# Minibinder design against a HypC/HybG/HupF chaperone

The starting design is a helical minibinder of 92 residues, modelled against a HypC/HybG/HupF family hydrogenase formation chaperone from Alphaproteobacteria.

Target: MCIAVPAEVVSSDGMTALVDVYGDRFRVDLTMMSEQVAPGDFLAVQARRFAVTKIAREEAEAARAFFEDIFPELAARVRGAGIEPAP

Starting design: HSPEILFLPPSQKKELRKLLRDLKEAVEEGDKEQAKKVLKRIMAAFRKFNDDDVSPSQVESDIYEIFFVPYGDNSDILAFLFDEDIWAEVLN

Structure prediction before any mutation:
């Protein structure tokens, strides 16, 4: 059973996406995906490089709750595409 | 769209949560012997959850990705957790 950290899509060019994980932003490869992604979508990502599948929002929020229960310091970080946390 | 990634039964999720918290504590305290013990328990738990059909290197990768989220900016914590001495014993 794999555990993947949910990553929120910030933007996409069709072949890669910029994703956000607790304020850490990086590009992932979309070539394994069977469908397009859009800003606000959540992705399961492997090795911080390869998007595997979309995650429903409810499931992404459950995964975040699991991680924040273990690492409560993550709750203070930016969770999303960054619209609101800009000062 | 199946959410297989974190959907363990409640009892297995509780077990994993406790083990990951114990590992976090050992790593933050720099307690190498405790980290080894907890990692062995995590390996056993993943094998139990997957009916012994799990690669040890997949478990190592999962632990890396989990701990990279809070500690990706702290190379000392990651270097401690992935010390060869620890994983040589855990993977055997």
């Amino acid at each position: 059973m794999c555990i993947a950290v949910p990553a929120e899509v910030v933007s996409s060019d069709g072949m890669t996406a910029l994703v956000d994980v607790y304020g850490d932003r990086f590009r992932v490869d979309l070539t394994m995906m069977s469908e397009q992604v859009a800003p606000g979508d959540f992705l399961a990502v492997q090795a911080r490089r390869f998007a595997v599948t979309k995650i429903a929002r409810e499931e992404a929020e459950a995964a975040r709750a699991f991680f924040e229960d273990i690492f409560p310091e993550l709750a203070a970080r930016v969770r999303g595409a960054g619209i609101e946390p800009a000062p | 769209h199946s959410p297989e990634i974190l959907f363990l039964p409640p009892s297995q999720k509780k077990e994993l949560r406790k083990l990951l918290r114990d590992l976090k504590e050992a790593v933050e305290e720099g307690d190498k012997e405790q980290a080894k013990k907890v990692l062995k328990r995590i390996m056993a738990a993943f094998r139990k959850f997957n009916d012994d059909d799990v690669s040890p290197s997949q478990v190592e990768s999962d632990i890396y990705e989990i701990f990279f989220v809070p500690y990706g900016d702290n190379s000392d914590i990651l270097a401690f957790l992935f010390d060869e001495d620890i994983w040589a014993e855990v993977l055997n």

Binder helix 1 lies along target F66 and I70, with salt bridges to target D69 and E73. The end of helix 3 meets a hydrophobic patch that includes target I3, V5, F67, F71 and L74. All structures, gains, losses and neutral results here are estimated by computation, not measured. Each variant is compared with its parent, the best design so far, and mutations always refer to the binder.

1. E65→Q + F67→I + F68→D + P70→H is a large predicted loss. In the parent, binder F67 and P70 rest against target F71, and binder F68 against target R48. The variant cannot be placed reliably, perhaps because all three rings are replaced at once.

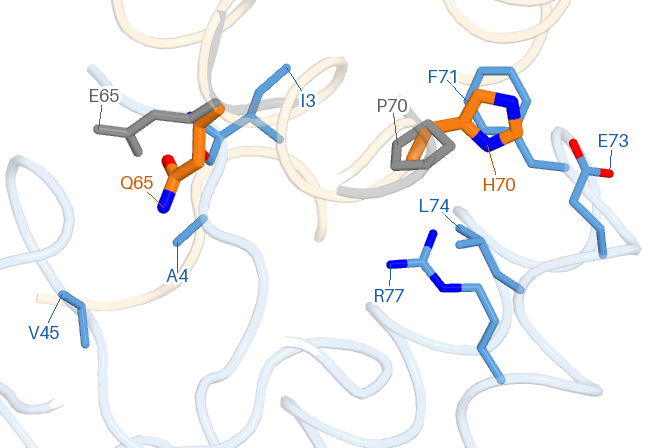
P70→H and E65→Q, with old side chains gray, new ones orange, and target residues including V45, F71 and R77 blue. Each close-up shows one of several predicted models, with close polar atoms joined by dashes; some don't hold up in repeat predictions, and the text doesn't count them.

2. E65→D + P70→D is a poorer predicted binder. D65 hydrogen-bonds to the backbone of target A47. D70 trades proline's contact with target F71 for packing on target L74 and a salt bridge to target R77, while binder R21 loses its polar links to target D69. The new contacts apparently do not repay those lost.

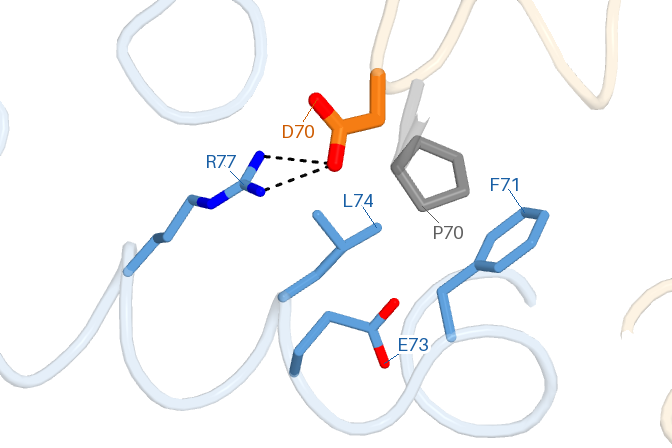
P70→D beside target F71, E73, L74 and R77.

3. The calculation strongly disfavors F7→V + Y71→E. Binder F7 only grazes the target, but binder Y71 lies against target F71. Putting a charge beside that ring may be costly, though no dependable model of the complex emerges to show it.

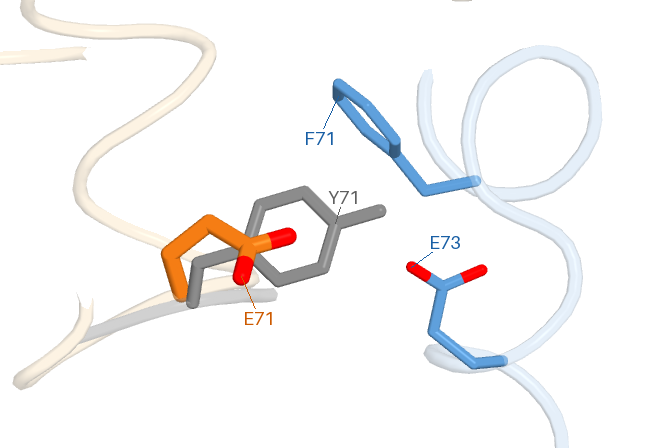
Y71→E with target F71 and E73.

4. R17→K + R21→N + D62→L + F68→K leaves predicted binding about level, and the parent stays. K17 preserves a salt bridge to target D69, whereas N21 gives one up. In a shifted pose, L62 reaches target V5 and F67, and K68 pairs with target D24 but sits near the like charge of target R48. These effects may cancel.

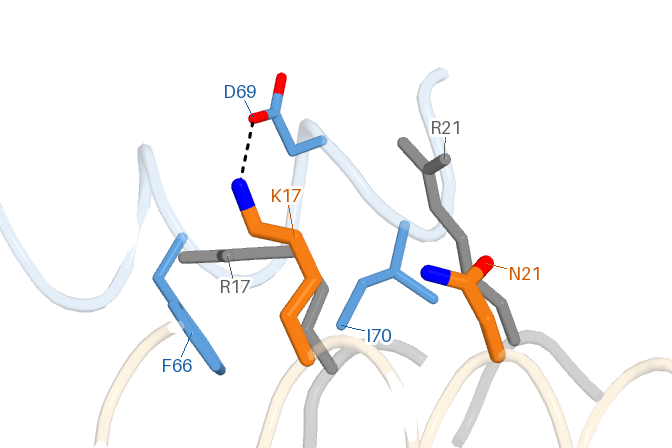
R17→K and R21→N near target F66, D69 and I70.

5. L20→I + E28→K + F67→D makes a much poorer predicted binder, with no convincing placement. Replacing E28 should relieve repulsion from target E73. However, binder L20 covers target F66 and I70, and binder F67 meets target F71, so disturbed hydrophobic packing plausibly outweighs any relief.

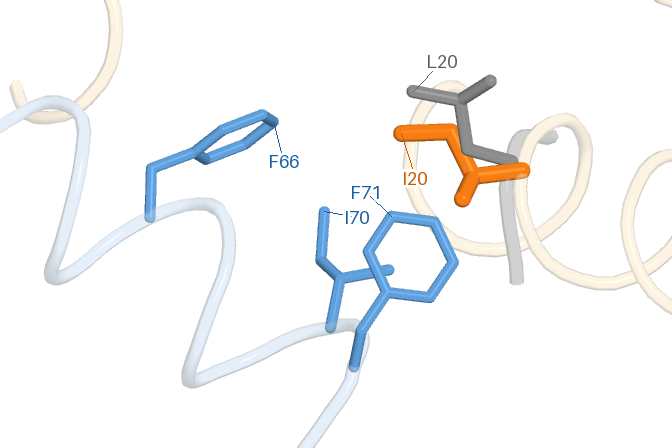
L20→I beside target F66, I70 and F71.

6. N50→F + V69→I + Y71→F is neutral in the calculation and is not kept. Position 50 exchanges its contacts with target M1 for packing against target C2. I69 retains most of valine's contacts, while the new phenylalanine at binder 71 only brushes target F71. Close packing by that ring therefore seems dispensable here.

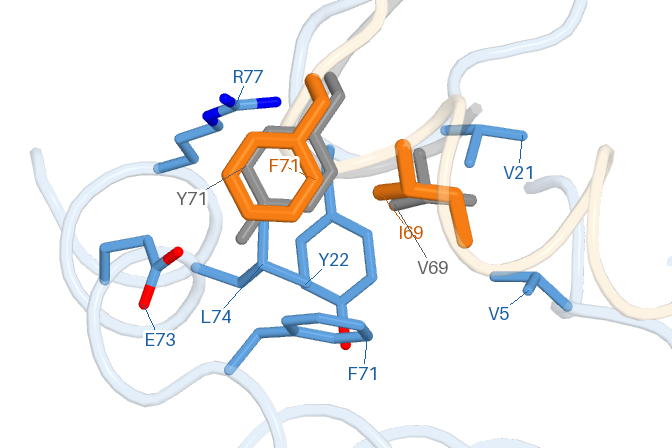
V69→I and Y71→F with target V5, Y22, F71 and L74.

7. With P3→L + K24→R, predicted binding is essentially unchanged, and the parent is retained. Position 3 stays at the fringe of the interface. R24 keeps the hydrogen bond to the backbone of target I70 and the contact with target F71, but loses the salt bridge to target E73, suggesting that this bridge adds little.

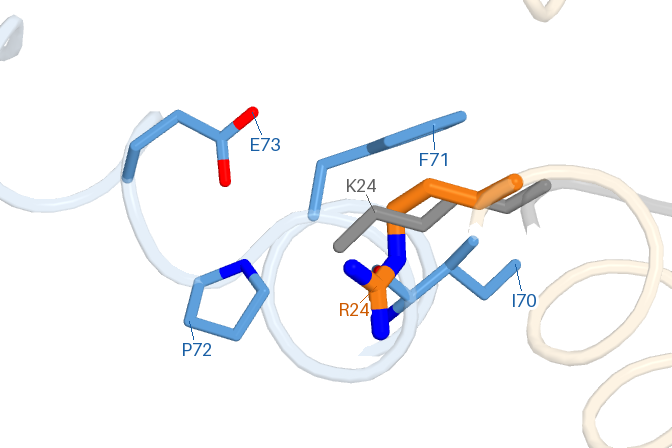
K24→R near target I70, F71 and E73.

8. Q58→L + I66→A + F67→M brings neither a predicted gain nor a loss and is set aside. A66 still touches target I3 and F67 but no longer reaches target F71, which binder M67 continues to contact. L58 finds no lasting partner. New contacts elsewhere, including binder F46 with target C2, may compensate for the smaller side chain at 66.

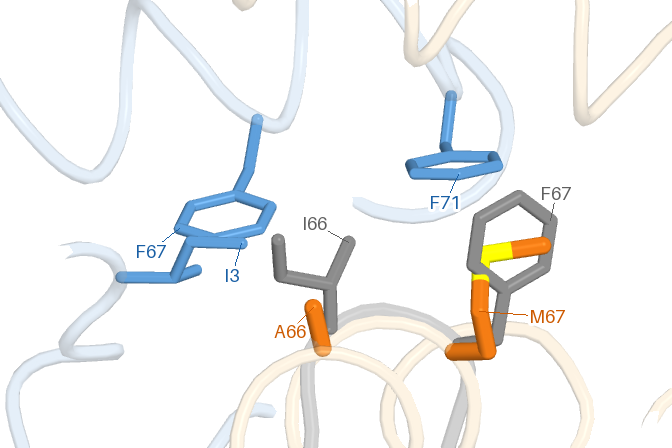
I66→A and F67→M with target I3, F67 and F71.

9. E4→G + P10→E + K13→M + V69→M is a better predicted binder and becomes the parent. M69 keeps valine's contacts with target V5, V21, Y22 and L74 and adds target F67. M13 rests on target F66 as lysine did, without the charge, while G4 and E10 make no steady contact. Fuller hydrophobic packing is a likely cause, although no single mutation can be credited.

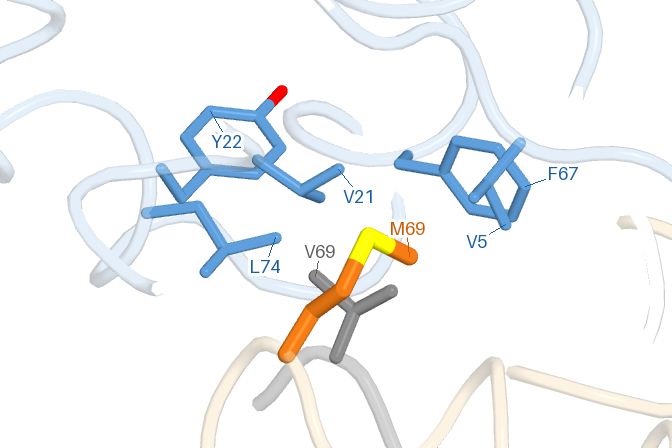
V69→M among target V5, V21, Y22, F67 and L74.

10. F7→W + L16→I + I66→P is heavily disfavored by the calculation, and its position on the target is uncertain. The parent's L16 touches target I3 and F66, and its I66 touches target I3, F67 and F71. Since alanine at 66 is tolerated in variant 8, proline's distortion of helix 3 is a likelier explanation than lost bulk, though the other mutations may contribute.

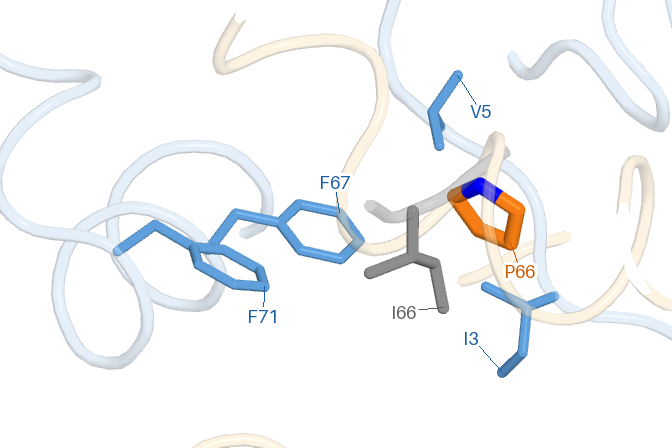
I66→P, overlaid on the parent's pose, near target I3, F67 and F71.

11. K37→R + E65→D gives a predicted gain and is carried forward. Position 37 has no steady target contact before or after. The shorter D65 keeps the hydrogen bond to the backbone of target A47 but sheds glutamate's packing, so the contacts do not explain the gain. The result hints that P70→D is the liability in variant 2, although the parents differ.

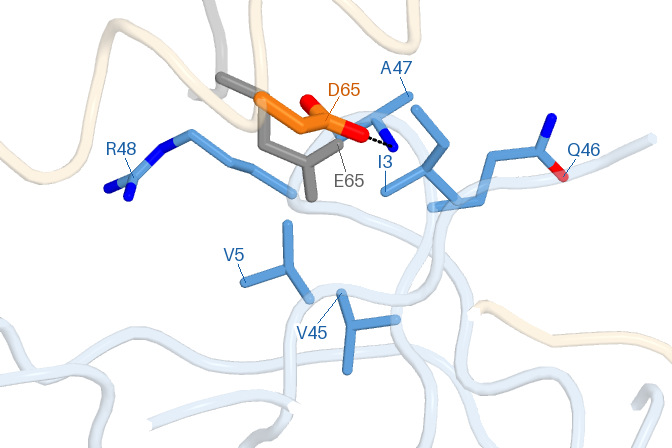
E65→D beside target V5, Q46, A47 and R48.

12. The calculation favors I5→L + N50→L + S61→V, which becomes the parent. Three marginal contacts turn into nonpolar packing: L5 against target A63 and F66, L50 against target C2 and I3, and V61 against target A47. Binder L6, V54 and Y64 also gain contacts. The broader interface probably accounts for the result, with each mutation's share unknown.

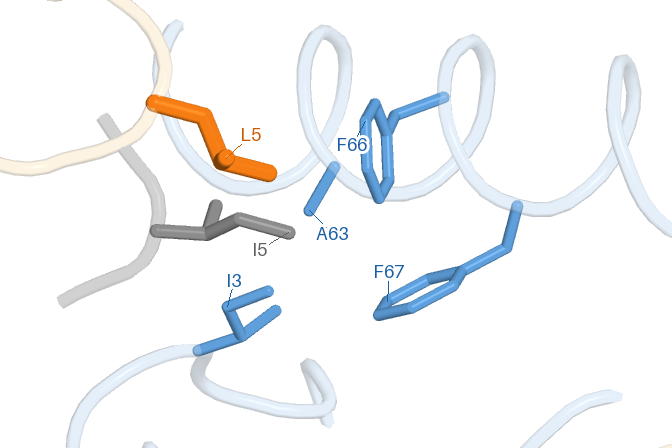
I5→L with target I3, A63, F66 and F67.

13. L5→Q + F7→P produces a large predicted loss. Polar Q5 gives up leucine's hold on target A63 and F66, the binder shifts, and its L6 leaves target E58, E59 and A62. Position 7 has no steady contact in either design, but proline could reshape the loop that presents both leucines.

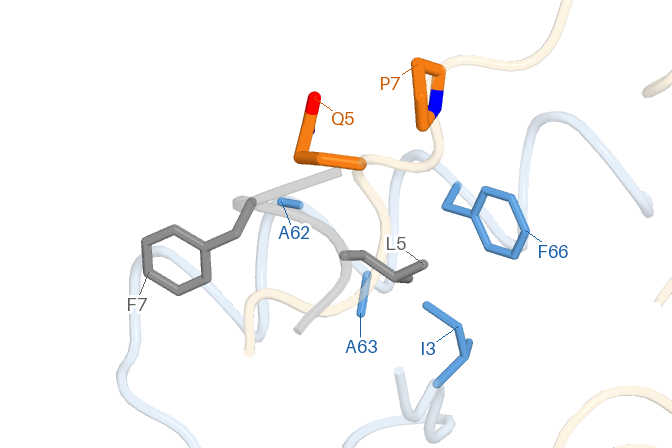
L5→Q and F7→P near target A62, A63 and F66.

14. L6→K + R17→V + Q58→N is a far poorer predicted binder. In the parent, L6 lies along target E58, E59 and A62, R17 pairs with target D69, and Q58 hydrogen-bonds to target Q46. Valine cannot form that salt bridge, but without a trustworthy pose the loss cannot be traced to one site.

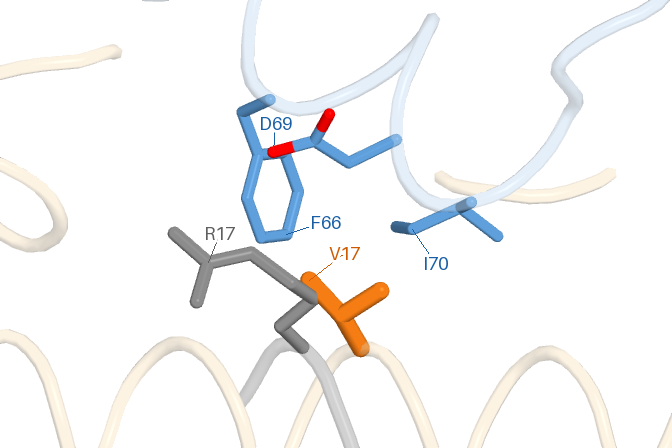
R17→V beside target F66, D69 and I70.

15. L5→A + M13→Q + R21→H + D65→K is strongly disfavored by the calculation, which finds no clear binding mode. The first two mutations reduce the hydrophobic surface facing target F66. H21 is unlikely to keep arginine's salt bridge to target D69, and K65 would bring positive charge near target R48. Any of these could contribute.

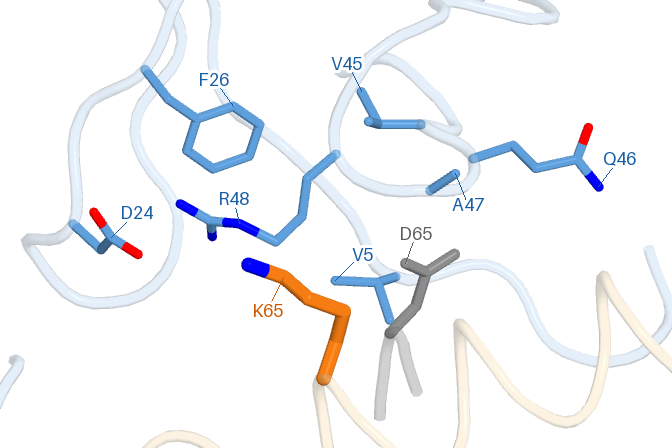
D65→K, overlaid on the parent's pose, near target Q46, A47 and R48.

16. L6→P + Y64→W + I66→W + Y71→N gives a steep predicted loss and no reliable pose. The parent's Y64 leans on target R48, while its Y71 makes only glancing contact. Tryptophan may be too bulky where binder I66 fits against target I3, F67 and F71, and proline may disturb the loop packing provided by binder L6.

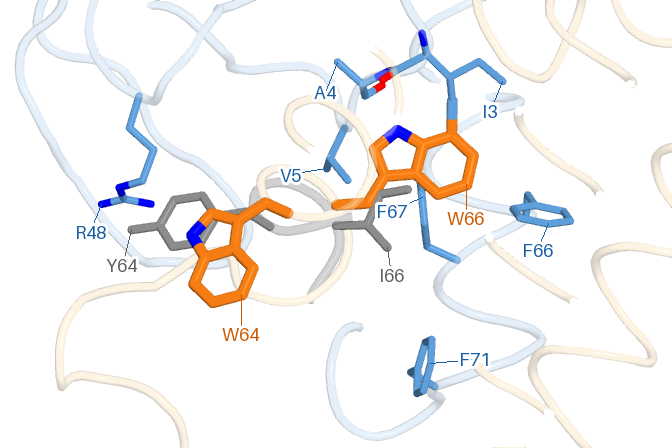
I66→W and Y64→W with target I3, R48, F67 and F71.

The best design is variant 12, a far better predicted binder than the start, with a confidently modelled interface. It carries E4→G + I5→L + P10→E + K13→M + K37→R + N50→L + S61→V + E65→D + V69→M.

Final design: HSPGLLFLPESQMKELRKLLRDLKEAVEEGDKEQAKRVLKRIMAAFRKFLDDDVSPSQVEVDIYDIFFMPYGDNSDILAFLFDEDIWAEVLN

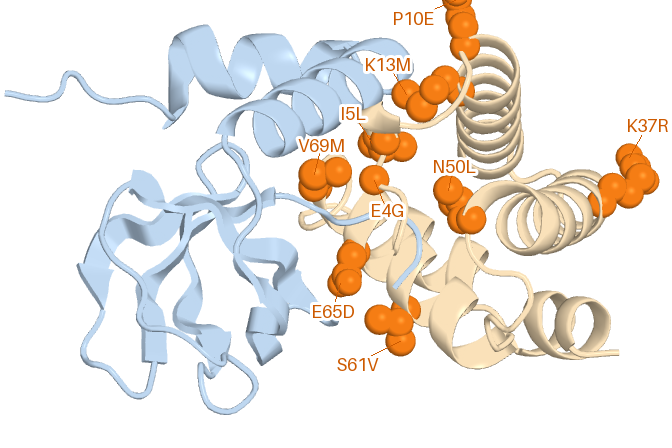
The final complex, with the target pale blue, the binder pale orange and side chains that differ from the start as orange spheres.

Against this target, the predictions favor broad nonpolar coverage. Binder L5, M13, L16 and L20 surround target F66, and binder F46 and L50 cover target C2 and I3. Binder I66, F67 and P70 meet target F71, binder V61 rests on target A47, and the long, flexible binder M69 reaches among target V5, V21, Y22, F67 and L74. The favored designs border this surface with polar contacts: basic side chains at binder 17 and 21 facing target D69, and aspartate at binder 65 bonding to the backbone of target A47.

The predictions disfavor variants with polar or small residues at binder 5, acidic replacements for the rings at binder 67, 68, 70 and 71, proline or tryptophan at binder 66, and disruption of the loop around binder L6. Because every variant combines mutations, these preferences for individual positions remain inferences.